Side-chain swaps in an antibody Fv directed at a DUF2442 domain

The starting design was an antibody Fv that sat across the strands and an adjoining helix of its target, a DUF2442 domain-containing protein from Pseudomonadota. All structures and effects described here are model predictions, and none was tested by experiment.

Target sequence: MRDVIPLPGYRLAVRFHDGTAGTVDMAAMITAPTAGVFARLRDPAEFARVHVLYGVVTWPGEIDLAPDAMHDALAATGEWVLAA

Starting design: VH: EVQLVESGGGLVQPGGSLKLSCAASGFTFSGDWMNWVRQAPGKGLEWVARINNKYRSYDTYYADSVKDRFTISRDDSKNTAYLQMNNLKTEDTAVYYCARDNVATGLPFDYWGQGTLVTVSS VL: QTVVTQEPSLTVSPGGTVTLTCGSSTGADDEIVGVNWVQQKPGQAPRGLIGSTDVRISGTPARFSGSLLGGKAALTLSGVQPEDEAEYYCLLWGFSYRVFGGGTKLTVL

Predicted starting complex, target first:
């Protein structure tokens, strides 16, 4: 993982070192009753604290996204929509 | 009320230096990214530099035209961003604006200051 | 080196509809993340209108809308008012860079 930028609507713009890039849409997962630890990211200020740590999309408090699953989804369609 | 107030502009000779300040109020300054944008007389807007927040290790980015001559910095305890300008050239003459990226909403350049004039002339 | 192209000038009658466009001439599209629109009236500081392609910044009148149109970003003004006479800049931005277009001077006659 090379870069991540938060976008409106619980979305992320991301790119990998190999040039694979696209959009991650977290809206359904974050707002679902089953969000678990991701429920904290409903706060826009918390969502905006996203960064890359050791190649992984990360928020403070040990919240992260699986880089391999993200890469595969972006390589296939340019988009990763996380389900509730 | 969000406010951005630039200061430190003035007349300087080529080769000189000047430090601009952008004082912020009305929002959580430490959570946002800050930019400098300039406008030469009668010309369009030119992005100059950006500094990210602490969660991005205060990373900095520069336009090629000012790289290695200008340094953007910030002091979150003073709610202030800075632009140190060294080795100034006549083509650096412009009104310099600061503008914020509202990171929580994901919207760059949502608020702008009123600008400060820098004139580089012999 | 990304070059951002806008119409140099456009004219519209009060109450009319006009669309301003913003395109890149280099084709470096995989680094473009978003588009902003900025208004500047004579003698005034710039004002943000639209961010992230189509999201109105707080205080932007509803007659301003952003979109994508045929591979270009677009700003549409519907029901144009005399006070909309201004210069409009688009801004293309990516992960590490930000480039303004040359601006469109909108005249309301």
């Amino acid at each position: 993982m090379r870069d991540v930028i938060p976008l409106p609507g619980y979305r992320l713009a991301v790119r990998f070192h190999d040039g694979t890039a696209g959009t991650v849409d977290m809206a359904a997962m974050i707002t679902a009753p089953t969000a678990g630890v991701f429920a904290r990211l409903r706060d826009p200020a918390e969502f905006a604290r996203v960064h890359v740590l050791y190649g992984v999309v990360t928020w403070p408090g040990e919240i992260d996204l699986a880089p391999d699953a993200m890469h595969d989804a972006l390589a296939a369609t340019g988009e990763w929509v996380l389900a509730a | 009320e969000v406010q951005l107030v630039e200061s430190g502009g003035g007349l300087v000779q080529p080769g000189g230096s000047l430090k601009l300040s952008c004082a912020a109020s009305g929002f959580t300054f430490s959570g946002d990214w800050m930019n400098w944008v300039r406008q030469a007389p009668g010309k369009g807007l030119e992005w100059v530099a950006r500094i990210n927040n602490k969660y991005r290790s205060y990373d900095t980015y520069y336009a090629d035209s000012v790289k290695d001559r200008f340094t953007i910095s910030r002091d979150d305890s003073k709610n202030t961003a800075y632009l140190q300008m060294n080795n100034l050239k006549t083509e650096d003459t412009a009104v310099y604006y600061c503008a914020r990226d509202n990171v929580a909403t994901g919207l760059p350049f949502d608020y702008w200051g009123q600008g400060t004039l820098v004139t580089v002339s012999s | 080196q990304t070059v951002v192209t806008q119409e140099p000038s456009l004219t519209v009658s009060p109450g009319g509809t006009v669309t301003l466009t913003c395109g890149s001439s280099t084709g470096a599209d995989d680094e473009i993340v978003g588009v902003n629109w900025v208004q500047q009236k004579p003698g005034q500081a710039p004002r943000g209108l639209i961010g992230s392609t189509d999201v109105r910044i707080s205080g932007t009148p509803a007659r301003f809308s952003g979109s994508l149109l045929g591979g270009k970003a677009a700003l549409t003004l519907s029901g144009v008012q005399p006070e909309d006479e201004a210069e409009y800049y688009c801004l293309l931005w990516g992960f590490s860079y930000r480039v303004f277009g040359g601006g469109t001077k909108l005249t309301v006659l």

Numbering runs sequentially along each chain and follows no antibody scheme. Binder residues are marked VH or VL, and all others belong to the target.

VL covered the strands. In CDR-L3, VL Phe95 lay against Asp3, Ile5, Ala13, Val14 and Arg15, and VL Trp93 against Ile5. VL Val33 met Ala13, VL Glu31 formed a salt bridge with Arg15, and VL Ser52 and VL Val55 rested on Pro8. VH faced the helix, with VH Val103 against Ala48 and VH Ala104 against Pro44. In CDR-H2, VH Tyr55 leaned on Arg49 and hydrogen-bonded to it, while VH Arg56 lay beside Val4 and His51 and hydrogen-bonded to the backbone of Val4 and Val50. Each new design was made from the best so far, called the incumbent.

Design 1 combined VH Y55V with VH A104L and was predicted to bind more weakly than the start. VH Val55 still touched Arg49 but could not hydrogen-bond to it. In CDR-H3, VH Leu104 met Ala45 instead of Pro44, and VH Val103 lost its contact with Ala48. Either swap could have been responsible, and neither was kept.

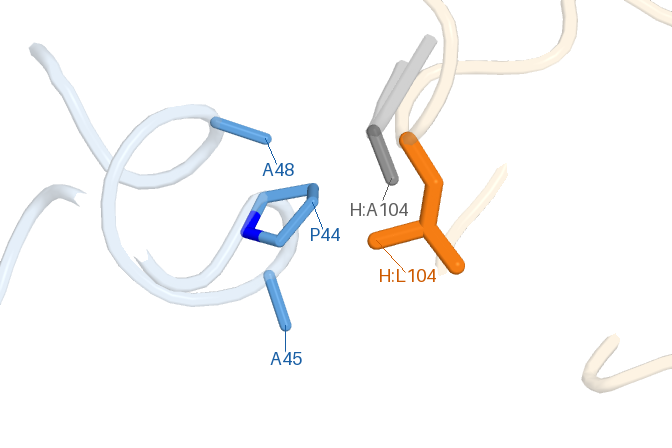
VH A104L beside target Pro44, Ala45 and Ala48, with the old side chain in gray, the new one in orange and target residues in blue. The close-ups each come from a single predicted structure, whose polar contacts are dashed; the text follows the consensus of the predictions, so the two can differ.

Design 2 introduced VH G31D in CDR-H1, and predicted binding was improved. The glycine had made no steady contact with the target, whereas the aspartate formed a salt bridge with Arg49. The gain probably came from giving a charged partner to an arginine already held by VH Tyr55. This design became the incumbent.

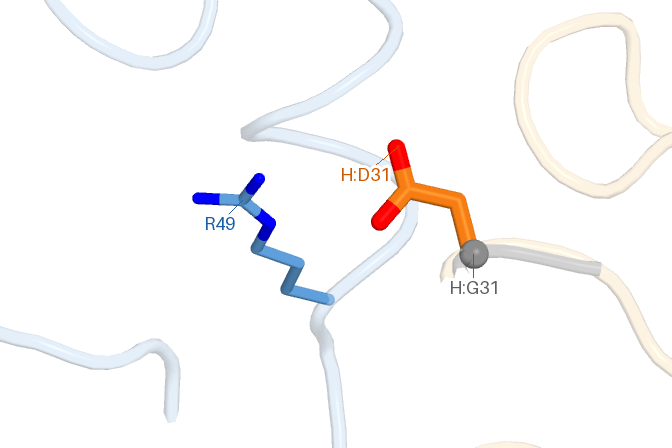
VH G31D and target Arg49.

With VH Y55F, design 3 left predicted binding essentially unchanged. The phenylalanine lay against Arg49 and Pro60, as the incumbent's tyrosine did, but lacked the hydrogen bond to Arg49, which suggested that the hydroxyl contributed little. Elsewhere, VL Asp30 replaced VL Glu31 as the salt-bridge partner of Arg15. The tyrosine was retained.

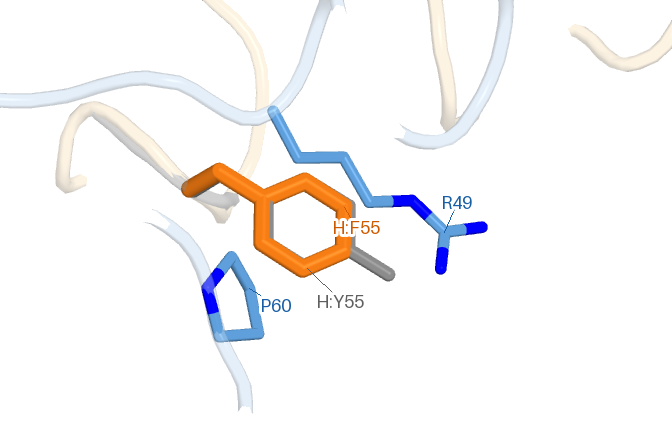
VH Y55F with target Arg49 and Pro60.

Design 4 carried VH Y55T, a swap expected to hurt. Threonine stayed in contact with Arg49 but lost both the hydrogen bond and the contact with Pro60. Although it also bears a hydroxyl, its short, branched side chain apparently could not span the surface covered by an aromatic ring. The incumbent stood.

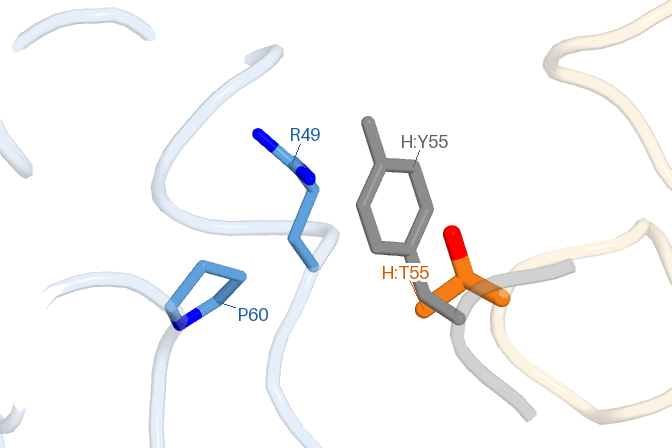
VH Y55T with target Arg49 and Pro60.

Design 5 paired VH A104P with VH F109L and was predicted to bind more tightly. VH Pro104 kept the alanine's contact with Pro44 and added Ala45, while VH position 109 had no steady target contact before or after. Proline may have fitted the helix better or stiffened CDR-H3, but neither swap was tested alone. The gain came despite the loss of the VH Val103 contact with Ala48 and the VL Glu31 salt bridge to Arg15. Both swaps joined VH G31D in the new incumbent.

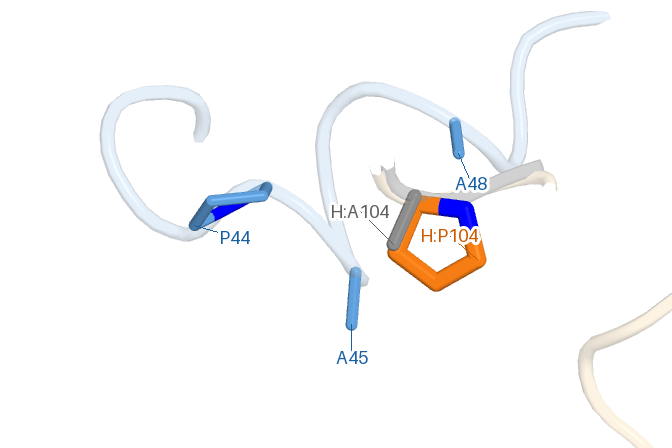
VH A104P beside target Pro44, Ala45 and Ala48.

In design 6, VL Y97S made no appreciable difference to predicted binding. Neither tyrosine nor serine engaged the target steadily from this CDR-L3 position, so removing the ring cost no contact. The swap was not carried forward.

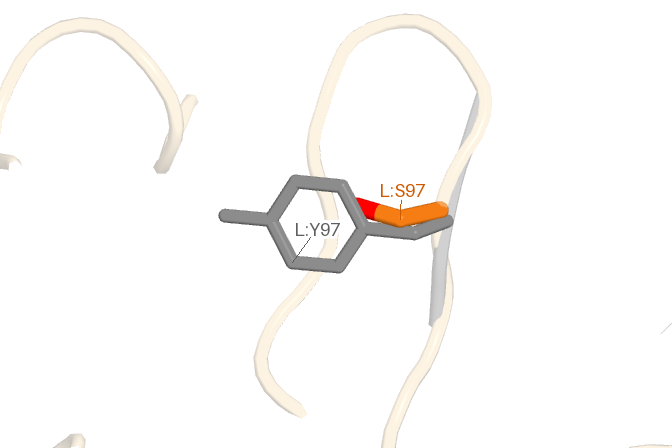
VL Y97S, with no target residue close enough to be drawn.

Design 7, with VL E31V, was predicted to bind about as well as the incumbent. By this stage the CDR-L1 glutamate only grazed Arg15 and Ala21, and the valine made no steady contact. With the salt bridge already gone, the charge presumably had little left to contribute. The glutamate stayed.

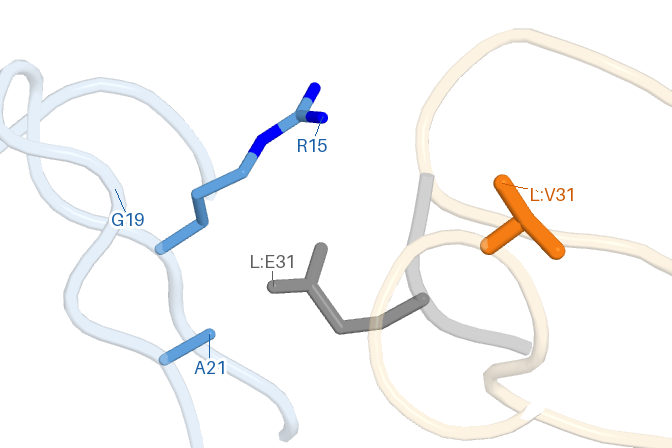
VL E31V near target Arg15, Gly19 and Ala21.

The VH L107Y swap of design 8 was predicted to destabilize the complex. Tyrosine settled against Pro8, which the leucine had only brushed, but VL Val55 lost its own contact with that proline. VH Trp33 also came against Ile5, and VL Glu31 regained its salt bridge to Arg15. The larger ring may have disturbed the fit of VL around Pro8, although the contacts did not clearly explain the outcome. The swap was dropped.

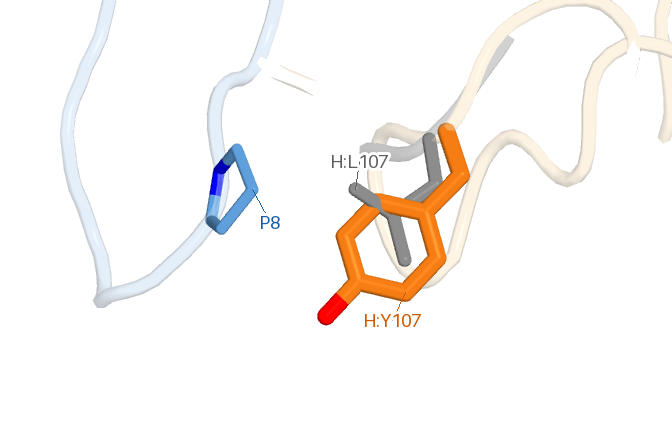
VH L107Y and target Pro8.

Design 9 introduced VH V103H, and predicted binding was greatly reduced. The valine had lain just within reach of Pro6 and Ala48; histidine pressed against both and hydrogen-bonded to the Ala48 backbone. These added contacts did not account for the loss. One possibility is that a larger, polar ring was costly to bury in a space suited to a small hydrophobic group. The incumbent kept its valine.

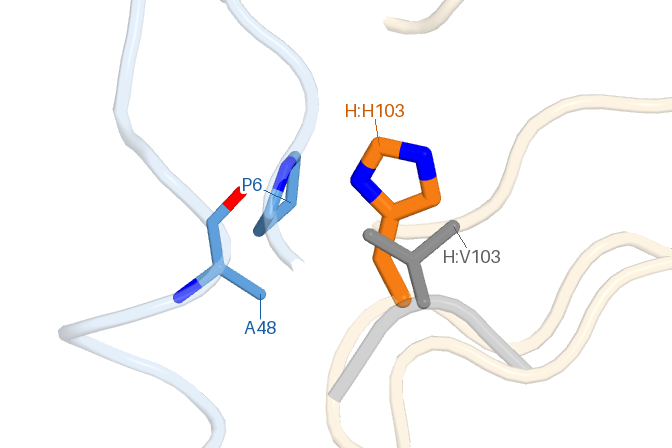
VH V103H with target Pro6 and Ala48.

Design 10 combined VH Y55D with VL F95I and was predicted to bind much more weakly. VH Asp55 formed a salt bridge with Arg49 but gave up Pro60, while VH Asp31 lost its own bridge to Arg49 and VH Pro104 left Ala45. VL Ile95 preserved the phenylalanine's strand contacts except that with Arg15. New contacts of VH Trp33 with Ile5, VL Glu31 with Arg15 and VL Val33 with Leu7 did not compensate. Because both aromatic rings went together, this design could not apportion the loss, and neither swap was kept.

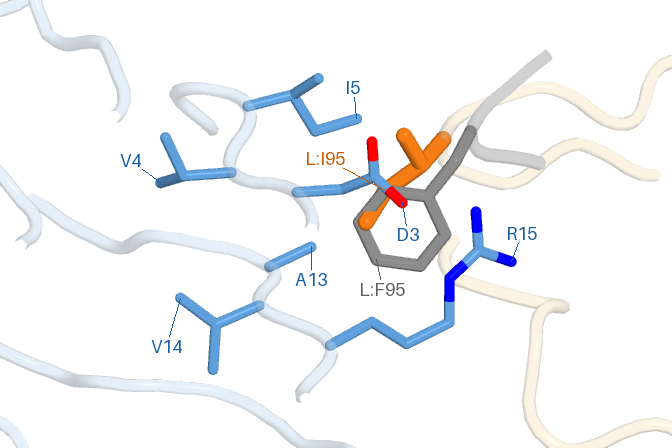
VL F95I among target Asp3, Val4, Ile5, Ala13, Val14 and Arg15.

In design 11, VH G106S and VH L107G together were expected to hurt severely. Both original CDR-H3 residues had skimmed Pro8, as did their replacements, and the glycine had also brushed Pro6. Nearby, VH Pro104 exchanged Ala45 for Ala48, VH Val103 closed on Pro6, and VH Trp33 met Ile5. So little changed at the swapped positions that an altered loop shape or flexibility seemed a likelier cause than any direct contact. The pair was discarded.

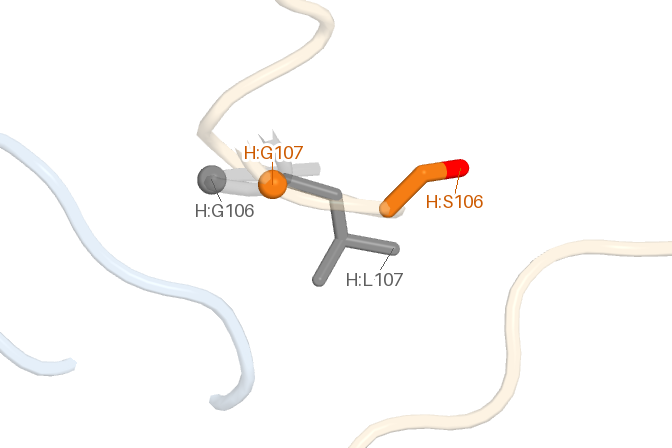
VH G106S and VH L107G, with the old binder laid onto the new pose and no target residue close enough to be drawn.

Design 12 revisited VH Y55F on the current incumbent, and predicted binding was again about the same. The ring kept its contacts with Arg49 and Pro60, and only the hydrogen bond disappeared. The same result in two backgrounds strengthened the inference that the ring mattered more than its hydroxyl. Tyrosine remained in place.

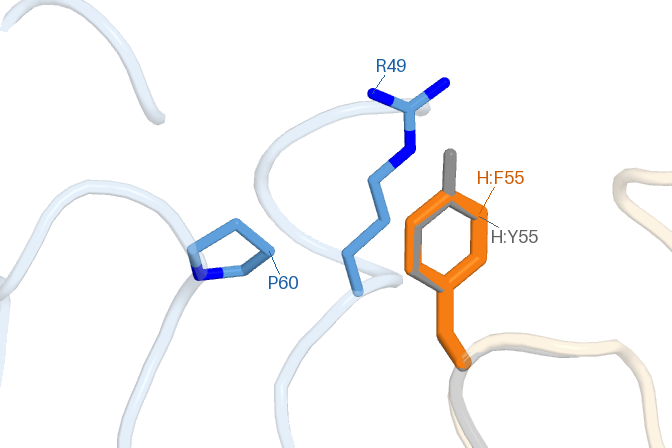
VH Y55F in design 12, with target Arg49 and Pro60.

Design 13 carried VH R56W, which was predicted to destabilize the complex markedly. Tryptophan kept the hydrogen bond to the Val4 backbone but lost the one to Val50, along with the His51 contact. It lay instead against Pro6, Ala48 and Val50, while VH Trp33 gained Ile5 and VH Pro104 gained Ala48. A rigid indole was probably less able than a flexible polar side chain to satisfy the exposed backbone here. The swap was rejected.

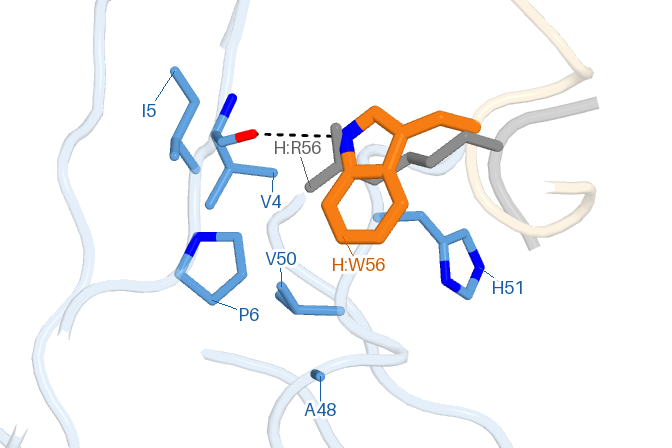
VH R56W among target Val4, Ile5, Pro6, Ala48, Val50 and His51.

Predicted binding was effectively unchanged by VH T105L in design 14. Threonine and leucine each made only glancing contact with Pro8, so the added hydrophobic bulk seemed to find no surface to cover. The incumbent was retained.

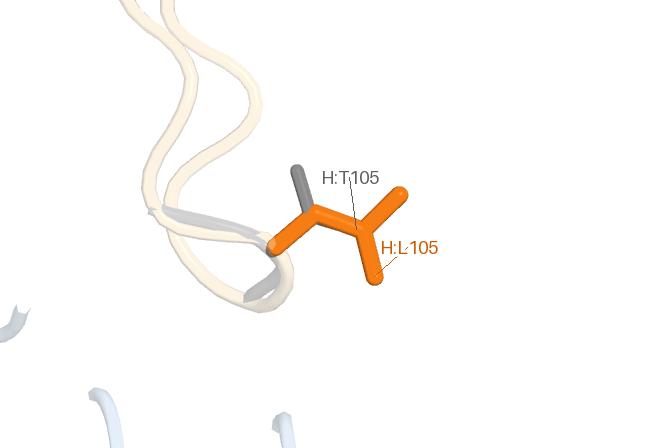
VH T105L, with no target residue close enough to be drawn.

Design 15, with VH G106H, was predicted to bind more weakly. Where glycine had lightly touched Pro6 and Pro8, histidine lay against both, as well as Leu7 and Ala48. The wider contact did not explain the decline; glycine may have permitted a backbone conformation or a close approach that a side chain hindered. The glycine was kept.

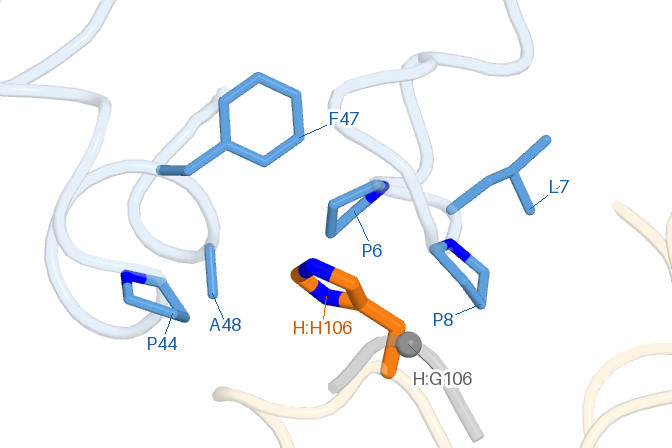
VH G106H among target Pro6, Leu7, Pro8, Pro44, Phe47 and Ala48.

In design 16, VH Y55M reduced predicted binding. Methionine touched Arg49 and His51 but lost Pro60 and the hydrogen bond to Arg49. The VH Asp31 salt bridge to Arg49 and the VH Pro104 contact with Ala45 also disappeared. Hydrophobicity alone thus appeared insufficient, perhaps because a flat ring helped to position the arginine. The incumbent stood.

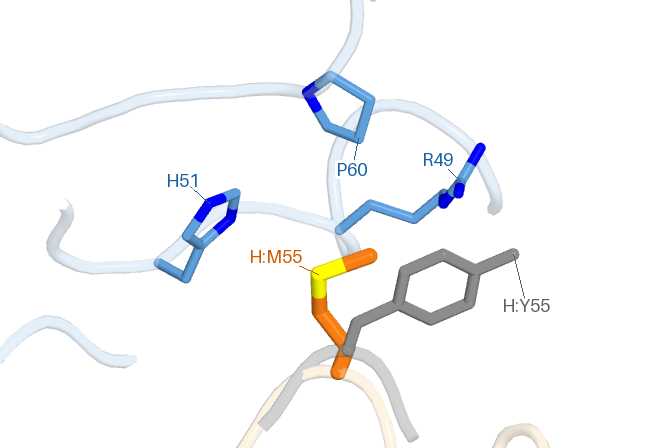
VH Y55M with target Arg49, His51 and Pro60.

Design 17 carried VH Y55D alone, and the swap was expected to hurt. As in design 10, VH Asp55 formed a salt bridge with Arg49 and lost Pro60, VH Asp31 lost its bridge, and VH Pro104 left Ala45. VL Glu31 paired with Arg15 again. In effect, Arg49 had traded one aspartate for another at the cost of the ring, and the swap was not kept. The decline was smaller than in design 10, suggesting that VL F95I had added to the loss there.

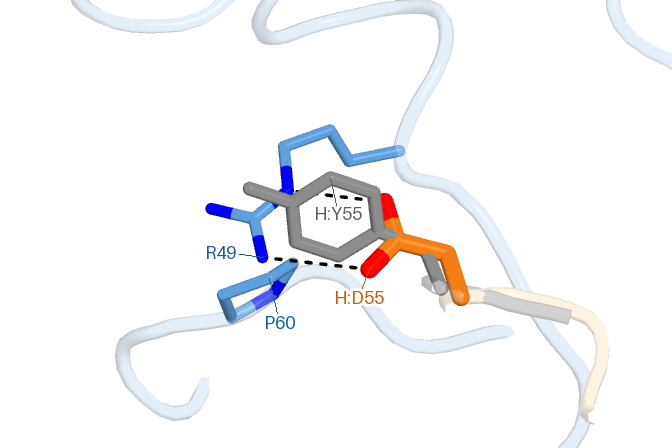
VH Y55D with target Arg49 and Pro60.

Design 18 introduced VH R56Q, which was predicted to stabilize the complex. Glutamine kept the hydrogen bond to the Val50 backbone, bonded to the backbone of Ala48 in place of Val4, and gave up the His51 contact. VH Val103 and VH Pro104 both settled against Ala48, and VH Trp33 against Ile5. The shorter, neutral amide may have satisfied the backbone while letting neighbouring loops sit closer. This design became the incumbent.

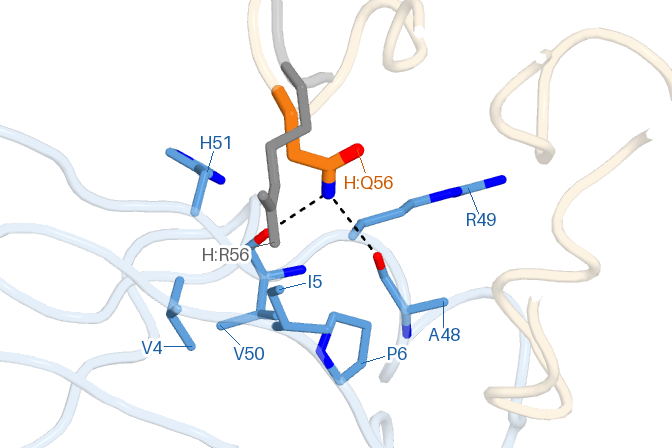
VH R56Q among target Val4, Ile5, Pro6, Ala48, Arg49, Val50 and His51.

Design 18 was the best overall, carrying G31D, R56Q, A104P and F109L in VH and an unaltered VL. It was predicted to bind much more tightly than the starting design, and its interface was modelled with confidence.

Final design: VH: EVQLVESGGGLVQPGGSLKLSCAASGFTFSDDWMNWVRQAPGKGLEWVARINNKYQSYDTYYADSVKDRFTISRDDSKNTAYLQMNNLKTEDTAVYYCARDNVPTGLPLDYWGQGTLVTVSS VL: QTVVTQEPSLTVSPGGTVTLTCGSSTGADDEIVGVNWVQQKPGQAPRGLIGSTDVRISGTPARFSGSLLGGKAALTLSGVQPEDEAEYYCLLWGFSYRVFGGGTKLTVL

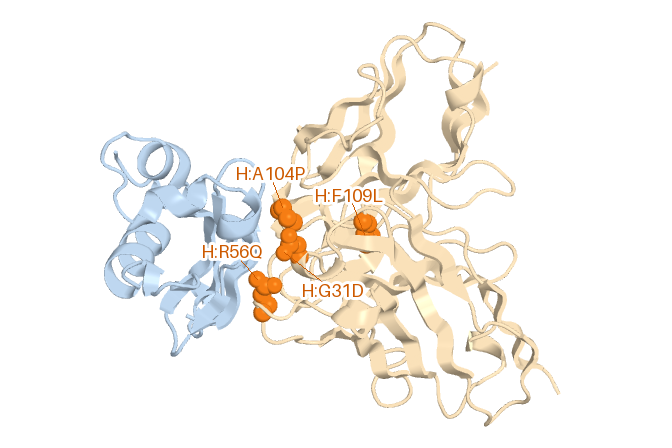
The whole final complex, with the target in pale blue, the binder in pale orange and side chains that differ from the start as orange spheres.

Taken together, the predictions favored a binder that met target Arg49 with an acidic side chain at VH position 31 and an aromatic ring, tyrosine or phenylalanine, at VH position 55, from which it also reached Pro60. At VH position 56 they favored a flexible polar side chain bonded to the Val50 backbone, with glutamine ahead of arginine. Against Pro44, Ala45 and Ala48, the preferred CDR-H3 presented the compact VH Val103 and VH Pro104, although the proline's benefit was never separated from that of VH Leu109. On the strands, VL Phe95, VL Trp93 and VH Trp33 supplied aromatic cover around Ile5, but only the phenylalanine was varied, and never alone.

The predictions were indifferent to the swaps at VL positions 31 and 97 and VH position 105. They disfavored non-aromatic residues at VH position 55, tryptophan at VH position 56, and bulky rings at VH positions 103, 106 and 107, even where these added contacts. Near Pro6 and Pro8, they favored leaving VH Gly106 and VH Leu107 in light contact with the target.